# Shaping a nanobody against a glycoside hydrolase family 95-like protein

A lysine on one of the target's strands stands out at this site, where the starting binder meets it with backbone hydrogen bonds from two different loops. The target is a glycoside hydrolase family 95-like protein from Bacteroidota, possibly a single domain of it, and the binder is a 118-residue nanobody.

Target sequence: MLLQSNGKDAVIRFLPALPSAEQWSKGKVTGMRARNGFTVDFEWDRGTLKKAQLKAGIDGICQLVLPLGMIILDENGKHLEIQYINNGVVKFNTFKGKLYQLVSRV

Starting nanobody: QVQLVESGGGLVRPGGSLRLSCAASGSIVSDLIMGWYRQAPGKQRELVARILLVGGTVYADSVKGRFTISRDNAKNAVYLQMNSLKPEDTAVYYCNARDVLRGGVDYWGQGTQVTVSS

Predicted structure:
């Protein structure tokens, strides 16, 4: 399972059960559907998330587990206001048709 | 230091097509938010199209359905395919790169003129 969003509060989780085999250490997936109207594209390398993109299909709220060392940007590359919940979960407002990016802090 | 060089501008009749190219050096285009902006005489520079890190695209409403931004990682370049050109598309077109990991620093090319005229 590369993407999960069927848990409590529809929290999006990246790579919750990525196979440990070498042929799965790196990959890219596009067009994955998540609950609350999100379409998700993402890439991973060495078993960890490298970058992701979410497209909001409706106005609402996104909750996701933000991997350590990553930040969330809007489609202009600007920081957005996020709320830190617990256990690595963050929460932010989303607007229909807009794109949001997860990128690594270097 | 990122450097951007635009090409492909020119004179074209209404309804015609042009393909702009932006060659980048000093960084990999897939690590940057890449975009095309344009500026007509007496107007402010405006966003035309943007391609995000994973490949999502954003377009100005005035060009949706007519223009397509794309990225070629092997050539370290981005392109703007402009179809169904109108006189209102006449402007200097600039390639932009935004390095979000370096504080959102913007890099600009020198621009290429596009003129849509009878």
């Amino acid at each position: 399972m590369l993407l999960q969003s069927n848990g409590k509060d529809a929290v999006i989780r990246f790579l919750p059960a990525l196979p440990s085999a070498e042929q799965w250490s790196k990959g890219k997936v596009t067009g994955m559907r998540a609950r609350n109207g999100f379409t998700v594209d993402f890439e991973w390398d060495r078993g960890t998330l490298k970058k992701a993109q979410l497209k909001a299909g409706i106005d609402g709220i996104c909750q996701l587990v933000l991997p350590l060392g990553m930040i969330i940007l809007d489609e202009n590359g600007k920081h957005l206001e996020i709320q830190y919940i617990n256990n690595g979960v963050v929460k932010f407002n989303t607007f229909k048709g807009k794109l949001y990016q997860l990128v690594s802090r270097v | 230091q990122v450097q951007l060089v635009e090409s492909g501008g020119g004179l074209v009749r209404p309804g015609g097509s042009l393909r702009l190219s932006c060659a980048a050096s000093g960084s990999i285009v897939s690590d940057l938010i890449m975009g095309w902006y344009r500026q007509a005489p007496g107007k402010q520079r405006e966003l035309v199209a943007r391609i995000l890190l994973v490949g999502g695209t954003v377009y100005a409403d005035s060009v949706k359905g007519r223009f397509t931004i794309s990225r070629d990682n092997a050539k370290n370049a981005v392109y703007l395919q402009m179809n169904s050109l109108k006189p209102e598309d006449t402007a200097v077109y600039y390639c932009n790169a935004r390095d979000v990991l370096r504080g959102g620093v913007d890099y600009w090319g020198q621009g290429t003129q596009v003129t849509v005229s009878s």

All structures and binding effects described here are model predictions, not experimental findings. Residues are numbered sequentially along each chain, without an antibody numbering scheme.

The lysine is the target's Lys51. The nanobody's CDR2 loop lies against it and the neighboring strand residues Asp41, Ala52, Gln53, Leu99 and Gln101, while CDR2 and CDR3 both reach the target's loop from Glu75 to Lys78. Every replacement is made in the nanobody, and each step is compared with the parent sequence, the best design up to that point.

## 1. What does Ile33→Glu do?

It is predicted to impair binding severely, and the parent sequence stays. Ile33, in CDR1, only grazes the target's Asn76, Gly77 and Gln101, yet with glutamate no reliable complex emerges. A negative charge may be costly in this spot, close to the target's Glu75.

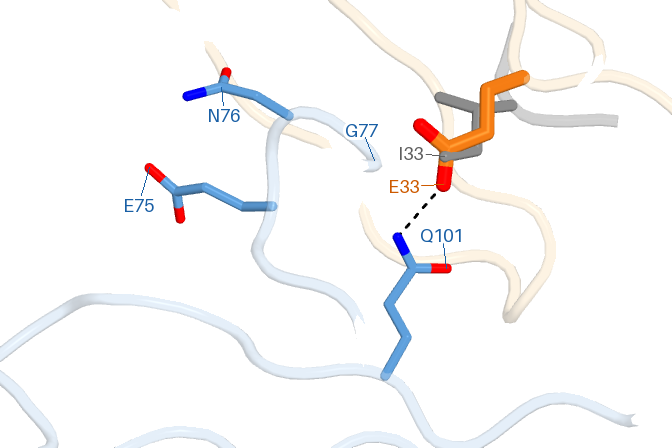
Ile33→Glu near the target's Glu75, Asn76, Gly77 and Gln101, with the old side chain gray, the new one orange and target residues blue. In every panel, a dashed line is a polar contact in that particular model; the text follows the consensus of the predictions, so the two can differ.

## 2. How does Val54→Leu + Leu101→Ala fare?

The pair is computed to be favorable and is carried forward. In CDR2, Leu54 keeps valine's packing against the target's Asp41, Lys51, Ala52 and Gln53 and extends it to Glu43. In CDR3, Leu101 only skims the target's Val103 to Arg105, whereas Ala101 rests on Val106.

The nanobody's Asp31 also gains a salt bridge to the target's Lys51, and its Val100 meets the target's Val103, though its Leu53 loses a backbone hydrogen bond to Lys51. The fit seems closer overall, but neither replacement can be credited alone.

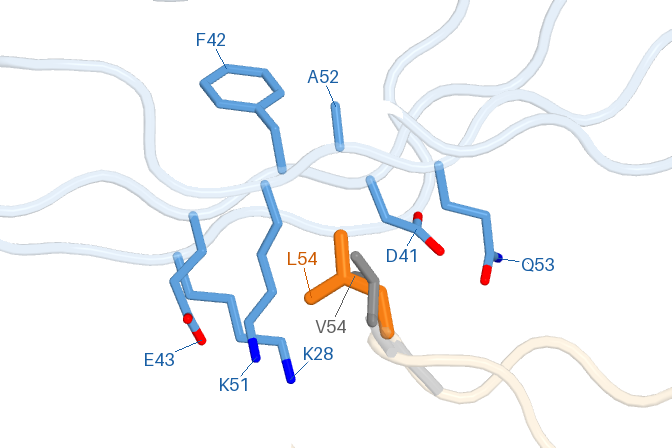
Val54→Leu among target residues including Asp41, Glu43, Lys51, Ala52 and Gln53.

## 3. What happens with Leu53→Phe?

The variant is far inferior by the score and is dropped. Like leucine, phenylalanine at this CDR2 position makes a backbone hydrogen bond to the target's Gln101 and packs against Val103, and it adds packing on Gln101. However, the nanobody's Val100 loses its own contact with Val103, which suggests that the ring disturbs a fit shared between two loops.

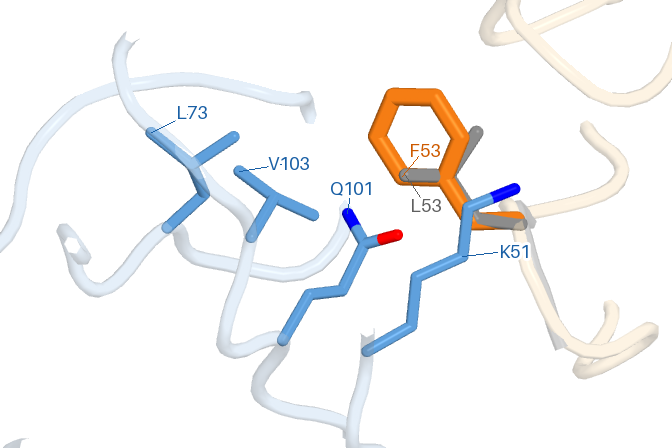
Leu53→Phe beside the target's Lys51, Leu73, Gln101 and Val103.

## 4. What is the effect of Arg98→Lys?

Predicted binding is essentially unchanged, so arginine stays. Arg98, in CDR3, hydrogen-bonds to the backbone of the target's Asn76, while lysine lies against Gly77 instead. That hydrogen bond appears dispensable, at least when another long, positive side chain takes its place.

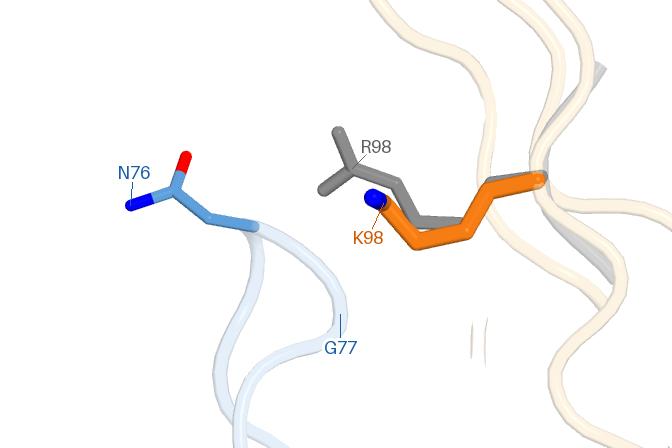
Arg98→Lys next to the target's Asn76 and Gly77.

## 5. What follows from Leu54→Tyr?

This replacement is computed to be strongly unfavorable, and leucine is kept. Leu54 nestles among the target's Asp41, Glu43, Lys51, Ala52 and Gln53, but the tyrosine variant has no dependable placement. The patch may have too little room for a rigid aromatic ring.

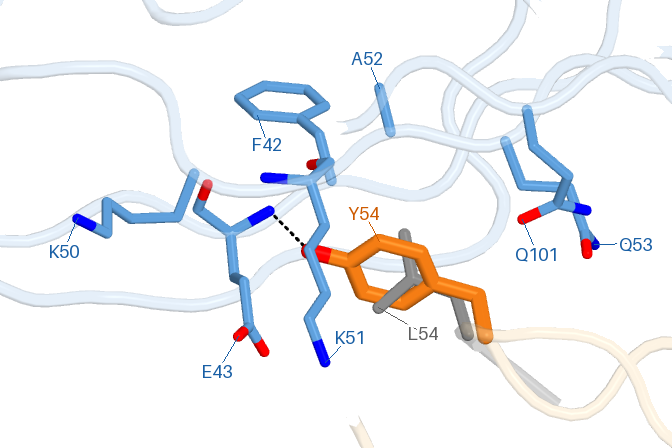
Leu54→Tyr with nearby target residues including Phe42, Glu43, Lys51, Ala52 and Gln53.

## 6. How does Gly56→Gln + Arg98→Leu compare?

By the score it is much inferior, and the parent sequence stands. Gly56, in CDR2, makes a backbone hydrogen bond to the target's Gln53. Glutamine trades this for a hydrogen bond to Asp41 and packing on Gln53 and Leu99. Leu98 loses arginine's bond to the target's Asn76 and hardly reaches that loop, while the nanobody's Ala101 gains a backbone bond to the target's Val106.

Either replacement could be responsible, and the added contacts evidently do not compensate.

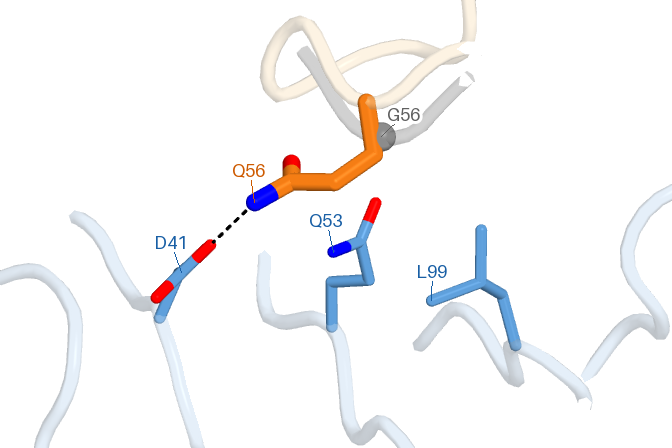
Gly56→Gln against the target's Asp41, Gln53 and Leu99.

## 7. What does Asp31→Gly change?

The change is predicted to impair binding greatly and is not kept. Asp31, in CDR1, forms the salt bridge with the target's Lys51, and without its side chain the nanobody's position becomes uncertain. The charge pair probably helps anchor the loop, although glycine's flexibility could also contribute to the loss.

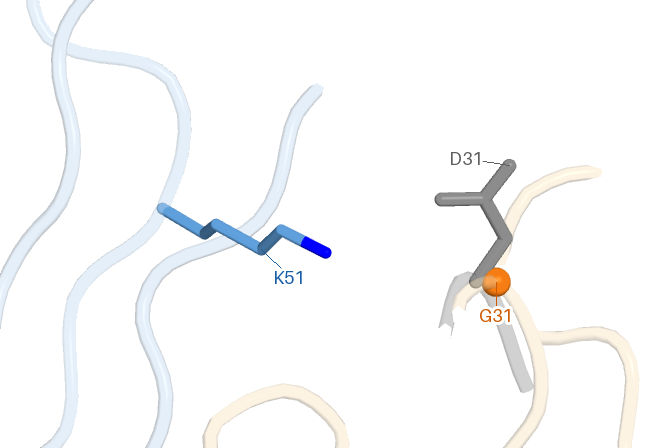
Asp31→Gly opposite the target's Lys51.

## 8. Where does Leu53→His lead?

The result is computed to be highly unfavorable, so Leu53 remains. Leucine packs on the target's Val103 and bonds through its backbone to Gln101, whereas histidine yields no convincing complex. Taken with phenylalanine, this suggests that a flat ring, polar or not, suits the position less well than an aliphatic side chain.

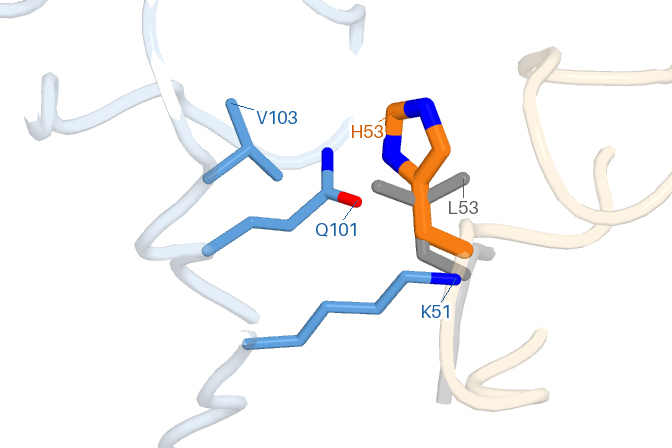
Leu53→His near the target's Lys51, Gln101 and Val103.

## 9. What comes of Leu54→Met + Val58→Leu?

The variant is about level by the score, and the parent sequence is retained. Met54 keeps all of leucine's target partners and adds Lys28 and Phe42. Leu58, in CDR2, packs on the target's Glu75 as valine does, and the backbone bond from the nanobody's Ala101 to the target's Val106 appears again. Flexible hydrophobic side chains seem tolerated here, but wider contact brings no predicted gain.

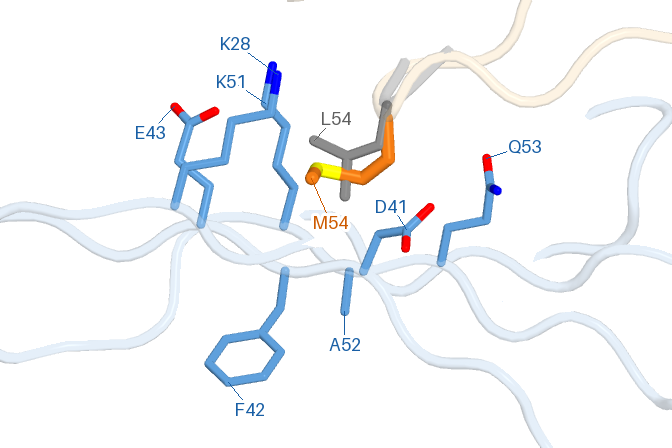
Leu54→Met amid target residues including Lys28, Asp41, Phe42, Glu43, Lys51 and Gln53.

## 10. What does Leu52→Asp + Val100→Ile do?

Together they are predicted to impair binding sharply, and both are discarded. In the parent sequence, CDR2's Leu52 covers the target's Glu75, Leu99 and Gln101, and CDR3's Val100 sits on Leu73 and Val103. The variant cannot be placed with confidence. Putting a carboxylate beside Glu75 and a hydrophobic leucine is the likelier problem, but the larger isoleucine cannot be ruled out.

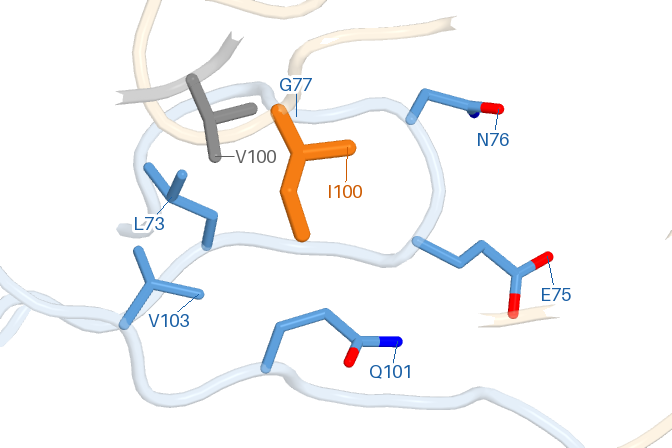
Val100→Ile with surrounding target residues including Leu73, Gly77, Gln101 and Val103.

## 11. How does Arg50→Asn fare?

It is superior by the score and joins the parent sequence. Arg50, in CDR2, hydrogen-bonds to the backbone of the target's Glu75 and both bonds to and packs on Asn76. Asparagine only brushes these two residues. The nanobody's Ala101 gains its backbone bond to the target's Val106, while its Leu53 loses contact with the target's Gln101 and Val103.

These contacts do not readily explain the gain, especially as the Val106 bond also appears in rejected variants. A shorter side chain may simply let the nanobody settle more comfortably.

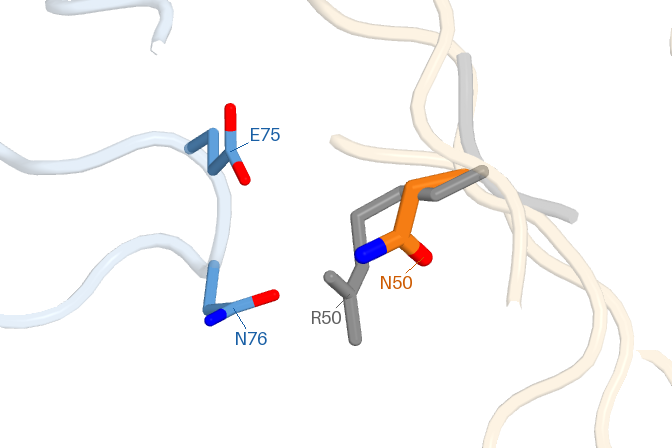
Arg50→Asn beside the target's Glu75 and Asn76.

## 12. What happens with Leu54→Ile + Gly56→Ser?

The combination is computed to be very unfavorable and is set aside. With no trustworthy complex, neither Leu54's packing around the target's Lys51 nor Gly56's backbone bond to Gln53 can be traced. The starting design accommodates valine at 54, which branches near the backbone as isoleucine does, so suspicion leans toward the loss of glycine. The two effects are not separated, however.

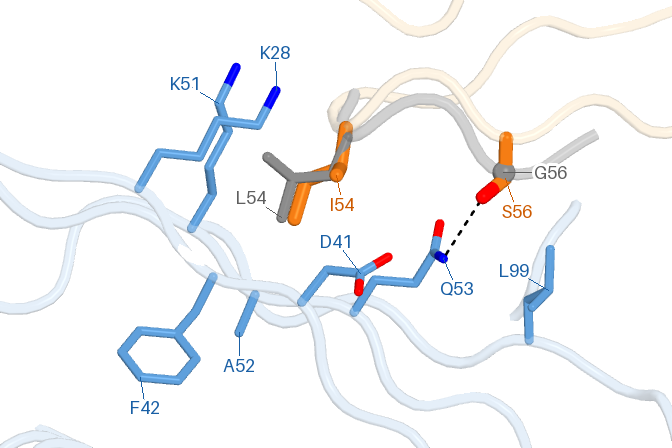
Leu54→Ile + Gly56→Ser near target residues including Asp41, Lys51, Ala52, Gln53 and Leu99.

## 13. What is the effect of Ile33→Gln + Asn50→Ser?

The pair is predicted to improve binding, and both replacements are carried forward. Where isoleucine makes only glancing contact, Gln33 hydrogen-bonds to the target's Gln101 and to the backbone of Glu75. Ser50 remains at the fringe of Glu75, and the nanobody's Leu52 no longer packs on that residue.

Glutamine's neutral amide can donate a hydrogen bond to a backbone carbonyl, which the charged glutamate of step 1 cannot. That may explain the contrast, though position 50 differs too and may share the credit.

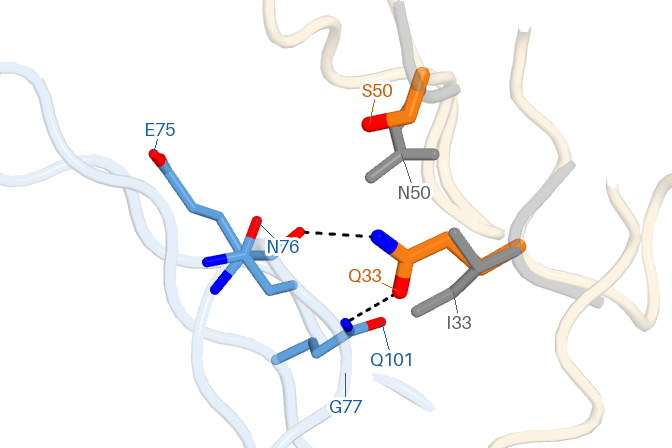
Ile33→Gln + Asn50→Ser by the target's Glu75, Asn76, Gly77 and Gln101.

## 14. How does Leu53→Gly + Gly56→Glu compare?

It proves far inferior by the score, leaving the parent sequence in place. Leu53 by now packs on the target's Lys51, and Gly56 still bonds to Gln53, but the variant finds no well-defined position. Removing the leucine's packing and bringing a negative charge near the target's Asp41 are both plausible causes.

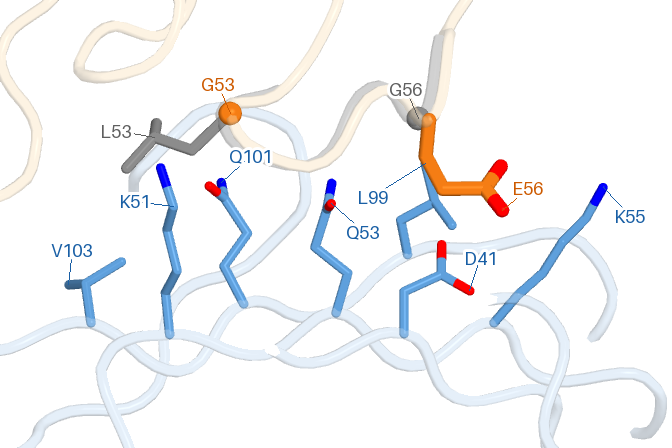
Leu53→Gly + Gly56→Glu with target residues including Asp41, Lys51, Gln53, Leu99 and Gln101.

## 15. What follows from Leu54→Asp + Gly56→Ser?

Binding is predicted to be heavily impaired, and neither replacement is kept. Leu54 lies on the target's Asp41, Lys51, Ala52 and Gln53, with Gly56 bonded to Gln53, whereas the variant's placement is unresolved. Aspartate offers less hydrophobic surface and could repel Asp41. Serine at 56 is shared with step 12, so it might also account for both results.

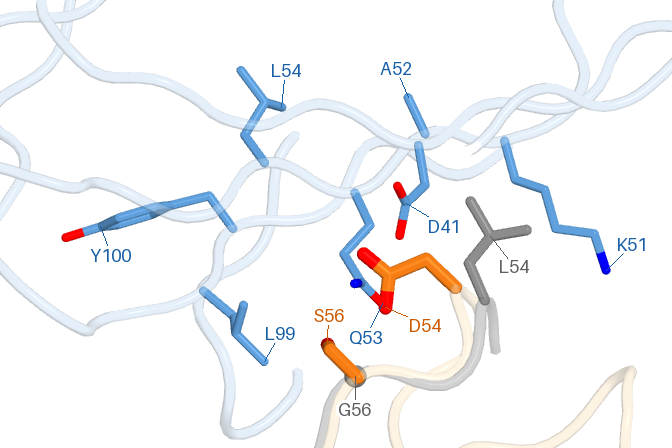
Leu54→Asp + Gly56→Ser laid onto the parent sequence's pose, near target residues including Asp41, Lys51, Ala52 and Gln53.

## 16. What comes of Ser50→Gly + Leu52→Ile?

These replacements are computed to be markedly unfavorable and are dropped. Gly50 loses serine's faint contact with the target's Glu75. Ile52 keeps leucine's packing on the target's Leu99 and Gln101 and adds Gln53 and Glu75. The contacts do not account for so large a loss, which may instead reflect an altered shape or flexibility of CDR2.

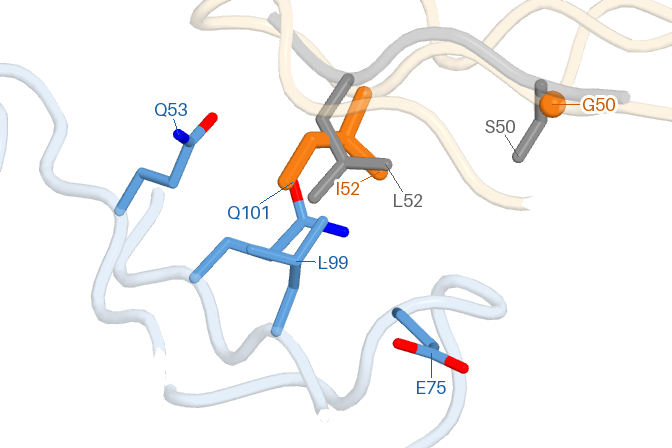
Ser50→Gly + Leu52→Ile near the target's Gln53, Glu75, Leu99 and Gln101.

## 17. Where does Gly56→Tyr + Arg98→Ser lead?

The design is greatly inferior by the score, so the parent sequence holds. Tyr56 hydrogen-bonds to the target's Asp41 and packs on Asp41, Gln53, Lys55 and Leu99, but glycine's backbone bond to Gln53 is gone. Ser98 has no lasting target contact, giving up arginine's bond to Asn76 along with its closeness to the like-charged Lys78. The nanobody's Leu52 and Leu54 gain packing on the target's Glu75 and Phe42, respectively.

As in step 6, extra packing accompanies the loss of two hydrogen bonds, and either position could be to blame.

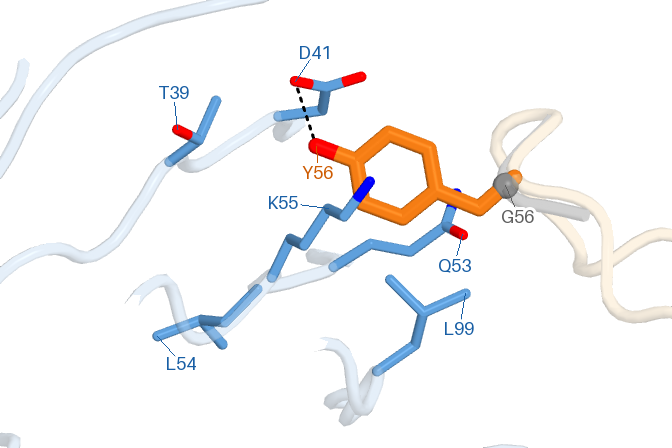
Gly56→Tyr against target residues including Asp41, Gln53, Lys55 and Leu99.

## What does this target want from a binder?

The best design comes from step 13 and differs from the start by Ile33→Gln + Arg50→Ser + Val54→Leu + Leu101→Ala. It is far superior to the starting nanobody by the score, and its interface is predicted with confidence.

Final nanobody: QVQLVESGGGLVRPGGSLRLSCAASGSIVSDLQMGWYRQAPGKQRELVASILLLGGTVYADSVKGRFTISRDNAKNAVYLQMNSLKPEDTAVYYCNARDVARGGVDYWGQGTQVTVSS

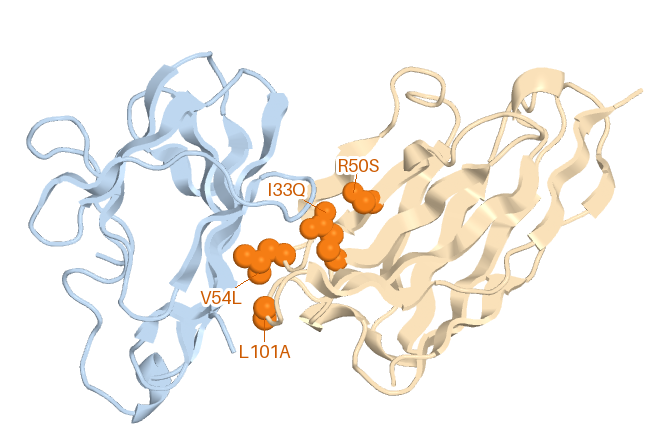
The whole final complex, with the target pale blue, the nanobody pale orange and the side chains that differ from the start as orange spheres.

Around the target's Lys51, the predictions favor a salt bridge from the nanobody's Asp31, a backbone hydrogen bond from Ser30 and aliphatic packing from Leu53 and Leu54. Methionine appears tolerated at 54. The nanobody's Leu52 covers the target's Leu99 and Gln101, and glycine at 56 preserves the backbone bond to the target's Gln53.

Along the target's Glu75 loop, they favor neutral glutamine at nanobody position 33 together with a small polar residue at 50, and a long, positive side chain at 98. The nanobody's Val58 packs on the target's Glu75, and its Val100 on Leu73, Gly77 and Val103. At the target's Val106, a small Ala101 makes a backbone bond and Arg102 adds packing.

The predictions argue against rings at nanobody positions 53 and 54, glutamate at 33 and removal of the Asp31 side chain. They also discourage aspartate at 52 or 54, isoleucine at 52 combined with glycine at 50, and replacing Gly56, although these changes are seen only in pairs. Throughout, they favor keeping the close fit and backbone hydrogen bonds of these loops over adding contacts for their own sake.